# Mutating a minibinder against a DUF721 domain-containing protein

Target, a DUF721 domain-containing protein: MRPPGGFSPLEAAADGVLRRMSSGESALLWIQARWPRIVGEPLSRKIAPAALSGRRLTLSLLDPSWRKPVEAALPELEKKLAVELPRVRPWVVLRKGDA

Starting binder: MSKEEKKERRKARKLLKKIIKKGKKALKQFKKAKKDGDKKKMRKLKRKLVNFLAEVDDLKEFFEGNGIDEELLEEAADLLDDIVDAIENN

The two are predicted to dock like this:
């Protein structure tokens, strides 16, 4: 067990990455790289992060039959994204249409 | 420290060294592409560098938990900072 409040240069630098991802391109690439971790492996095969404009993260629905379950999950997904990207704090929409 | 703990530390240290080498190579290639003005290669390498950052973030607790020497951890930390500087401060 790690001591509480212990300093680690690698953990500090890695956490700093999240705080410094400020360009839309870099933030989107980060979300894409971590997508299965953020949404879970099963859901990561049903939706994909397609675009980020400011705080608006647009998702593509990869399996059209999952639209309603995904829509129901969006508020919880936003909470997970706020933890993952506290500087951006994205809010999510599904892309109009399935493709 | 037990014999098993020493073995796990040695494995973790070897992995971190390999990761540092990979990241340094990718960063060097990105900086070259930037100097060359090769925007397509810059985009490809930026994605590779962001994927690298995510990989290290996934493994940071593993490395910290295995008692790796502070100097190697600091080398990795400096590399992460250099990568972020390069991709964010063009």
């Amino acid at each position: 067990m790690r001591p509480p409040g212990g300093f680690s240069p690698l953990e500090a630098a890695a956490d700093g990455v999240l705080r410094r991802m400020s360009s839309g391109e870099s933030a989107l690439l980060w979300i894409q790289a971590r997508w299965p971790r953020i949404v879970g492996e099963p859901l990561s095969r049903k939706i994909a992060p397609a675009a980020l404009s400011g705080r608006r993260l647009t998702l593509s629905l990869l399996d059209p039959s999952w639209r309603k379950p995904v829509e129901a999950a969006l508020p919880e997904l936003e909470k997970k994204l706020a933890v993952e990207l506290p500087r951006v704090r994205p809010w999510v929409v599904l892309r109009k249409g399935d493709a | 420290m037990s014999k098993e703990e020493k073995k796990e530390r040695r494995k973790a240290r070897k992995l971190l060294k390999k990761i540092i080498k990979k990241g340094k190579k990718a960063l060097k290639q990105f900086k070259k592409a930037k100097k060359d003005g090769d925007k397509k290669k810059m985009r490809k390498l930026k994605r590779k560098l962001v994927n690298f950052l995510a990989e290290v973030d996934d493994l940071k607790e593993f490395f910290e938990g295995n008692g790796i020497d502070e100097e190697l951890l600091e080398e990795a930390a400096d590399l992460l900072d250099d990568i972020v500087d390069a991709i964010e401060n063009n």

All structures and binding effects described here are computed, not measured.

## 1. R47T, E74I and D85W

When introduced into the starting binder, R47T, E74I and D85W have little predicted effect on binding. T47 still meets target L29 and I74 still meets target P9, while W85 gives up a salt bridge with target R20. That bridge seems dispensable in this combination. The starting design remains the current lead.

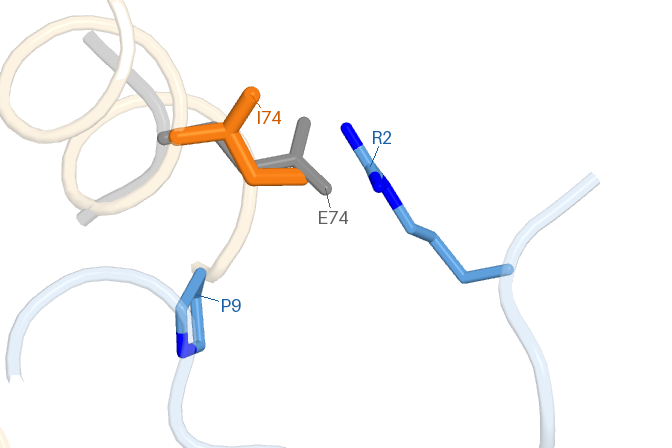
Binder E74I near target R2 and P9, with the old side chain gray, the new one orange and target residues blue. Throughout, dashed lines are the polar contacts of just the one model drawn; some don't hold up in repeat predictions, and the text doesn't count them.

## 2. K60R

K60R in the binder leaves modelled binding about as it is. Arginine rests against target L10 and E11, as lysine does, but lacks the salt bridge to target D15, suggesting that this pairing contributes little. The mutation is not kept.

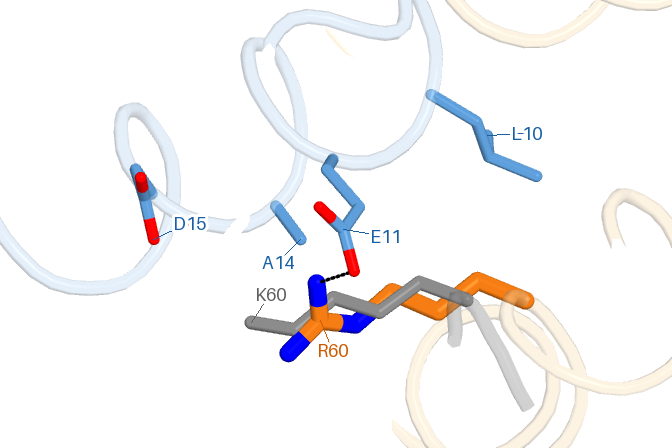
Binder K60R beside target L10, E11, A14 and D15.

## 3. R47L, L53I and L73W

Per the model, R47L, L53I and L73W probably lower affinity sharply. In the current lead, these positions touch target L29, V17 and W30, and L10, respectively. The variant cannot be placed reliably on the target, so contacts cannot explain the loss. It is dropped.

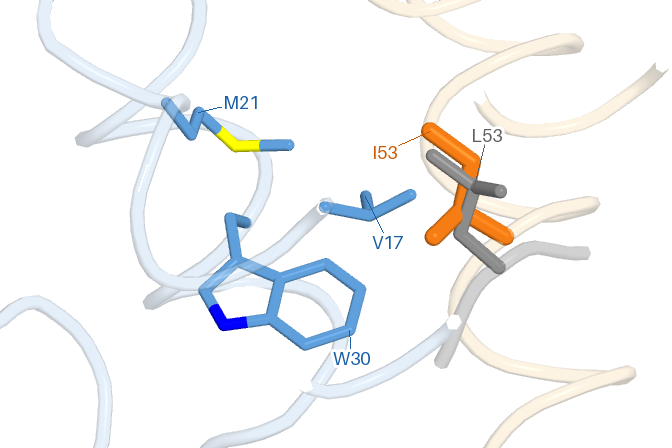
Binder L53I with target V17, M21 and W30.

## 4. D58T, I87K and E88S

Introduced together, D58T, I87K and E88S are predicted to impair binding severely, and are discarded. They remove the side chains that pair with target R34 and R37, cover target M21 and hydrogen-bond to target S22, S23 and S26. No dependable complex emerges, and any of these changes could be responsible.

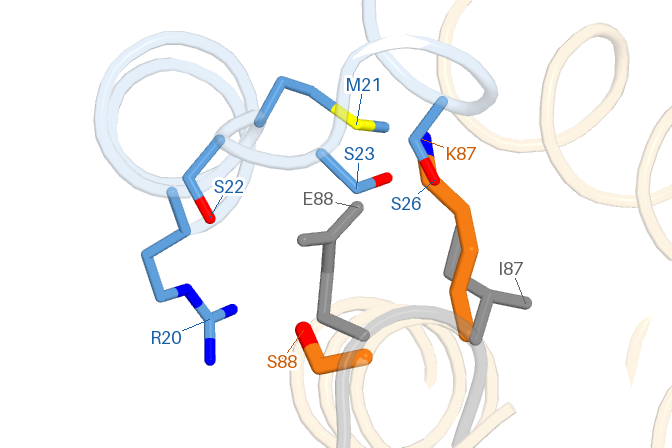
Binder E88S and I87K, laid onto the earlier design's pose, near target R20, M21, S22, S23 and S26.

## 5. E88R

E88R alone weakens predicted binding and is not kept. Glutamate lies against target M21 and hydrogen-bonds to the nearby serines, whereas arginine only grazes target R20 and S26. Binder L53 also loses target W30. The missing contacts may matter, as may placing a positive charge near target R20.

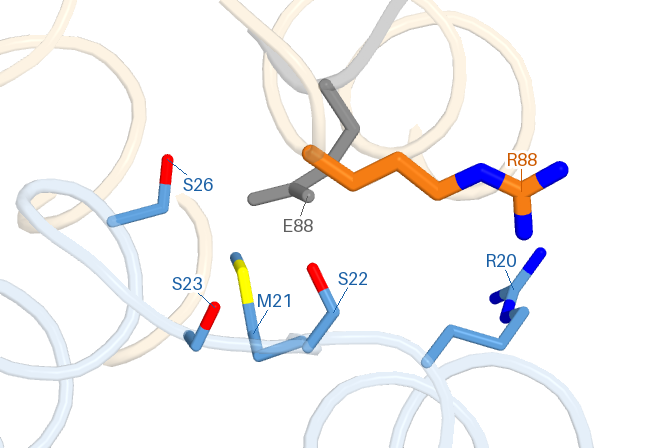
Binder E88R among target R20, M21, S22, S23 and S26.

## 6. R47W, E61V and E88Q

Per the model, R47W, E61V and E88Q probably do little to affinity. W47 reaches beyond target L29 to Q32 and A33, V61 removes a negative charge near target E11, and Q88 hydrogen-bonds to target S26 and the R20 backbone. However, binder K46 and D81 lose their salt bridges. Gains and losses may cancel, and the current lead stands.

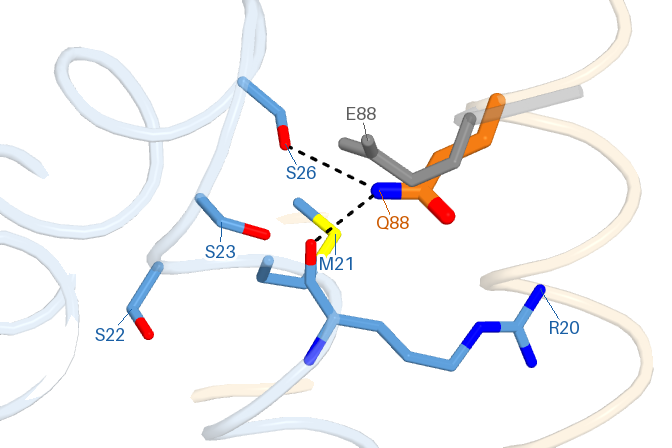
Binder E88Q near target R20, M21, S22, S23 and S26.

## 7. R47Q, D57Y and D81N

When introduced into this binder, R47Q, D57Y and D81N improve predicted binding. Binder D57 pairs with target R34 but sits near the like-charged target D15. Tyrosine removes that charge and spreads against target A14, L18, W30 and R34. Q47 keeps target L29, while N81 gives up a bridge to target R20.

An aromatic ring plausibly suits this largely nonpolar patch, though no variant isolates its effect. The combination becomes the current lead.

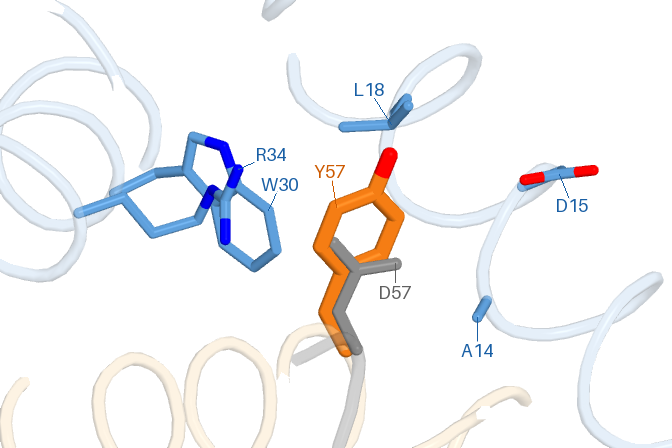
Binder D57Y with target A14, D15, L18, W30 and R34.

## 8. K46S, L53F and I87N

K46S, L53F and I87N in the binder greatly weaken computed binding and are dropped. S46 loses the salt bridge to target E25 and most contact with target L29. F53 retains target V17 and W30 and adds A14, while N87 stays marginal. Lost reach at 46 or excess bulk at 53 could contribute.

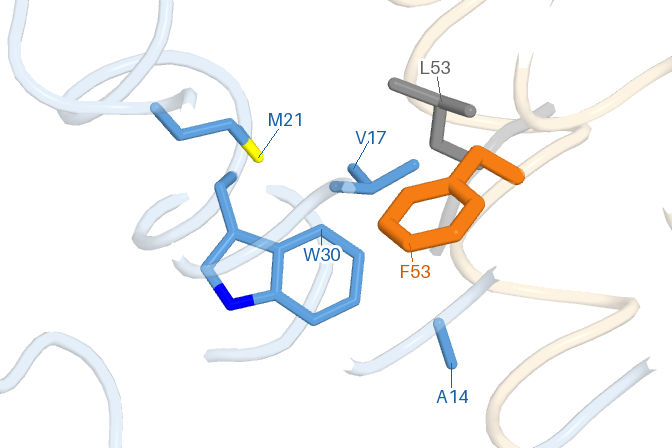
Binder L53F beside target A14, V17, M21 and W30.

## 9. E88Y

Per the model, E88Y probably lowers affinity. The ring leans on target M21 and S26, but glutamate's hydrogen bonds to target S22, S23 and S26 disappear. The new packing apparently does not repay that loss, so the current lead is unchanged.

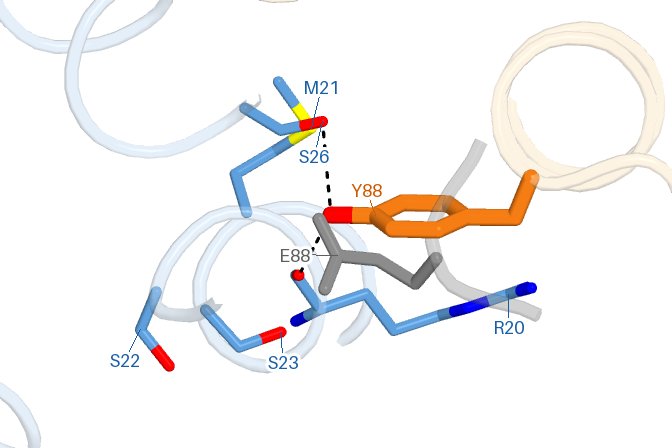
Binder E88Y with target R20, M21, S22, S23 and S26.

## 10. A77L, V84T and E88R

Added to the current lead, A77L, V84T and E88R are expected to impair binding heavily, and are set aside. Beforehand, A77 touches target P9 and V84 touches target V17 and R20. The new contacts are too uncertain to read. E88R is unfavorable alone in variant 5, but its share here is unknown.

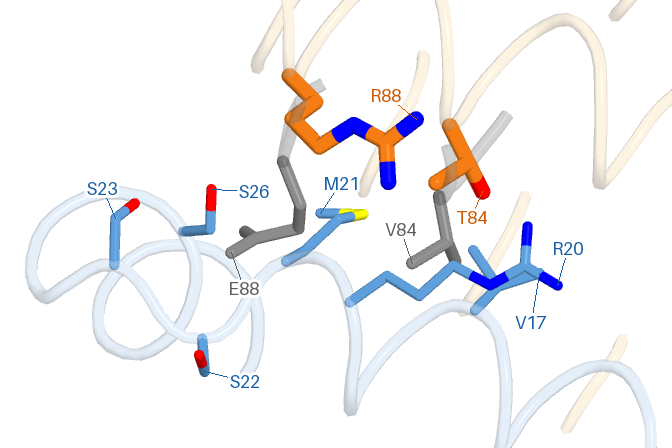
Binder E88R and V84T near target V17, R20, M21 and S26.

## 11. A54G, E70H and L73F

A54G, E70H and L73F in the binder weaken modelled binding and are not retained. H70 gains contact with target P9 and F73 keeps target L10, but G54 scarcely reaches target W30 and R34, which alanine contacts. Glycine removes a methyl group and tends to destabilize helices, offering one possible explanation.

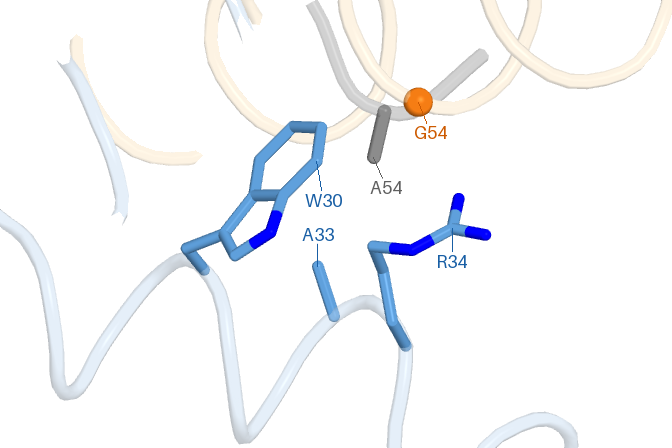
Binder A54G opposite target W30, A33 and R34.

## 12. E64V

Per the model, E64V probably boosts affinity. Valine gives up a hydrogen bond to target S8 and sits against both S8 and E11. Removing a negative charge near that target glutamate may help. Contacts also shift elsewhere: binder V50 and L53 gain target M21, while binder L53 and A54 lose target W30. This variant becomes the current lead.

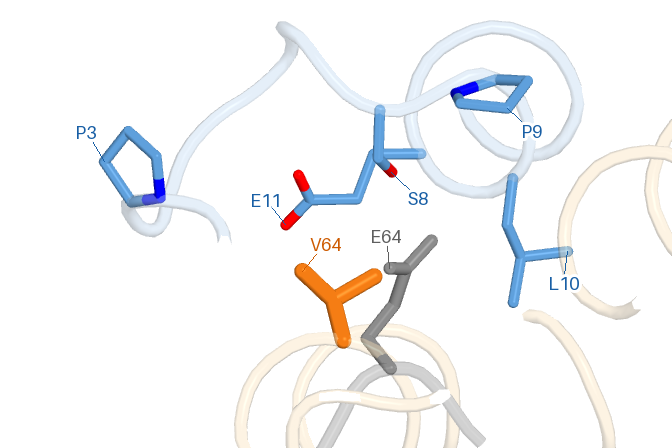
Binder E64V near target S8, P9, L10 and E11.

## 13. V50A

When introduced alone, V50A has essentially no effect on predicted binding. Alanine keeps target L29 but loses target M21 and W30, which binder I87 and A54 respectively pick up, perhaps compensating. The current lead stays.

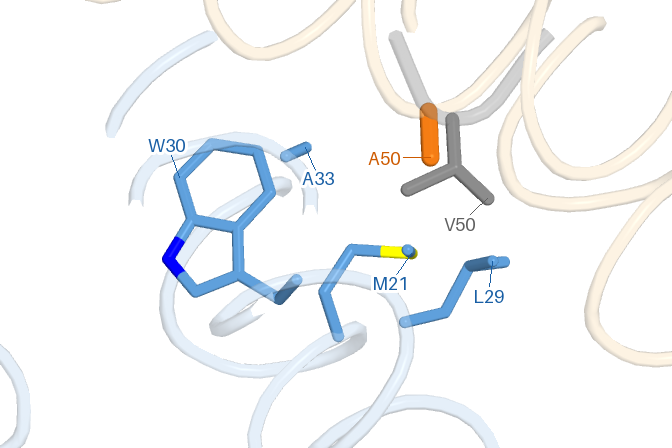
Binder V50A with target M21, L29, W30 and A33.

## 14. D58Y

D58Y in the binder weakens computed binding and is rejected. Tyrosine lies against target R34 and hydrogen-bonds to target E84, but the salt bridge with R34 is gone. With target R37 also nearby, this position appears to need a negative charge more than added surface.

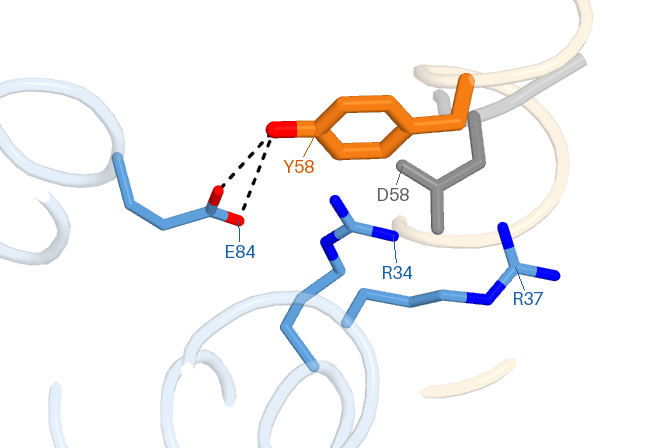
Binder D58Y beside target R34, R37 and E84.

## 15. E70Y, E74Q and E88I

Per the model, E70Y, E74Q and E88I probably leave affinity much the same. Y70 contacts target R2, P3 and P9, and Q74 keeps P9. In the current lead, binder E88 now pairs with target R20 rather than the serines, and isoleucine loses that bridge. The added packing may offset this. The variant is not adopted.

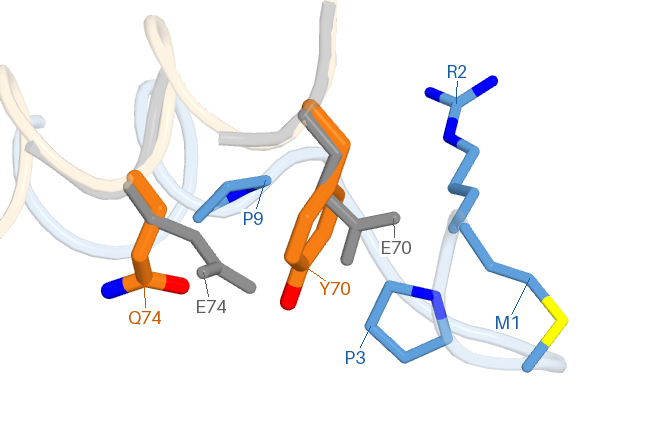
Binder E70Y and E74Q near target M1, R2, P3 and P9.

## 16. F30L, K60R and V84A

Introduced together, F30L, K60R and V84A make little difference to predicted binding. Binder position 30 has no lasting target contact either way. R60 trades contact with target L10 and E11 for a bridge to target D15, while A84 largely withdraws from target V17, R20 and M21. These changes may balance, and the current lead holds.

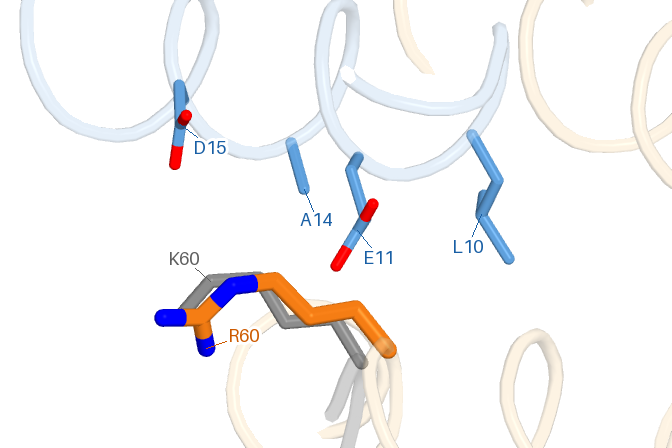
Binder K60R with target L10, E11, A14 and D15.

## 17. V50A, A54S and E74Q

V50A, A54S and E74Q in the binder strengthen modelled binding and are carried forward. S54 nestles against target W30 and A33 and adds hydrogen bonds to target R34. A50 retains only target L29, and Q74 stays on target P9. Because V50A alone is neutral, serine's new bonds are an appealing explanation, but the gain may require the combination.

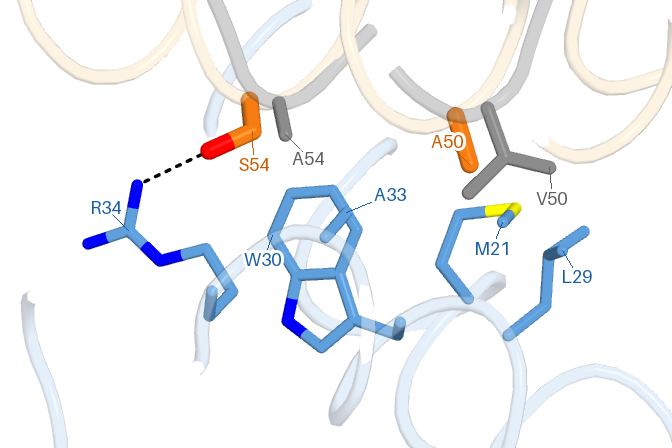
Binder A54S and V50A with target M21, L29, W30, A33 and R34.

## What this target wants from a binder

Variant 17 is the best design overall, with far better predicted binding than the start. It carries R47Q, V50A, A54S, D57Y, E64V, E74Q and D81N.

Final binder: MSKEEKKERRKARKLLKKIIKKGKKALKQFKKAKKDGDKKKMRKLKQKLANFLSEVYDLKEFFVGNGIDEELLQEAADLLNDIVDAIENN

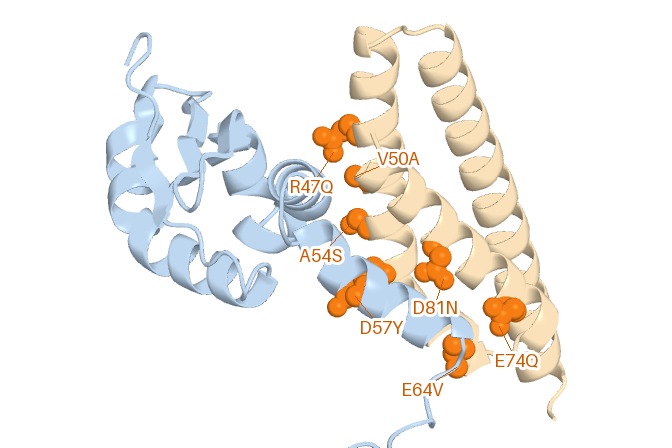
The final complex, with the target pale blue, the binder pale orange and side chains that differ from the start as orange spheres.

The predictions favor a largely nonpolar face on the binder's second and third helices. Binder L53, L80, V84 and I87 cover the target surface around V17 and M21, while binder F63, L73 and A77 meet target L10 and P9.

Around target R34, they favor an acid at binder position 58 and, as parts of combined changes, an aromatic ring at 57 and a small hydrogen-bonding residue at 54. Near target E11, valine is preferred to glutamate at binder position 64. Binder positions 47, 50, 60 and 74 tolerate some substitution.

The predictions argue against tyrosine at binder position 58 and arginine or tyrosine at 88, where glutamate is retained. Replacing binder L53 or putting glycine at 54 also warrants caution, although that evidence comes only from combinations.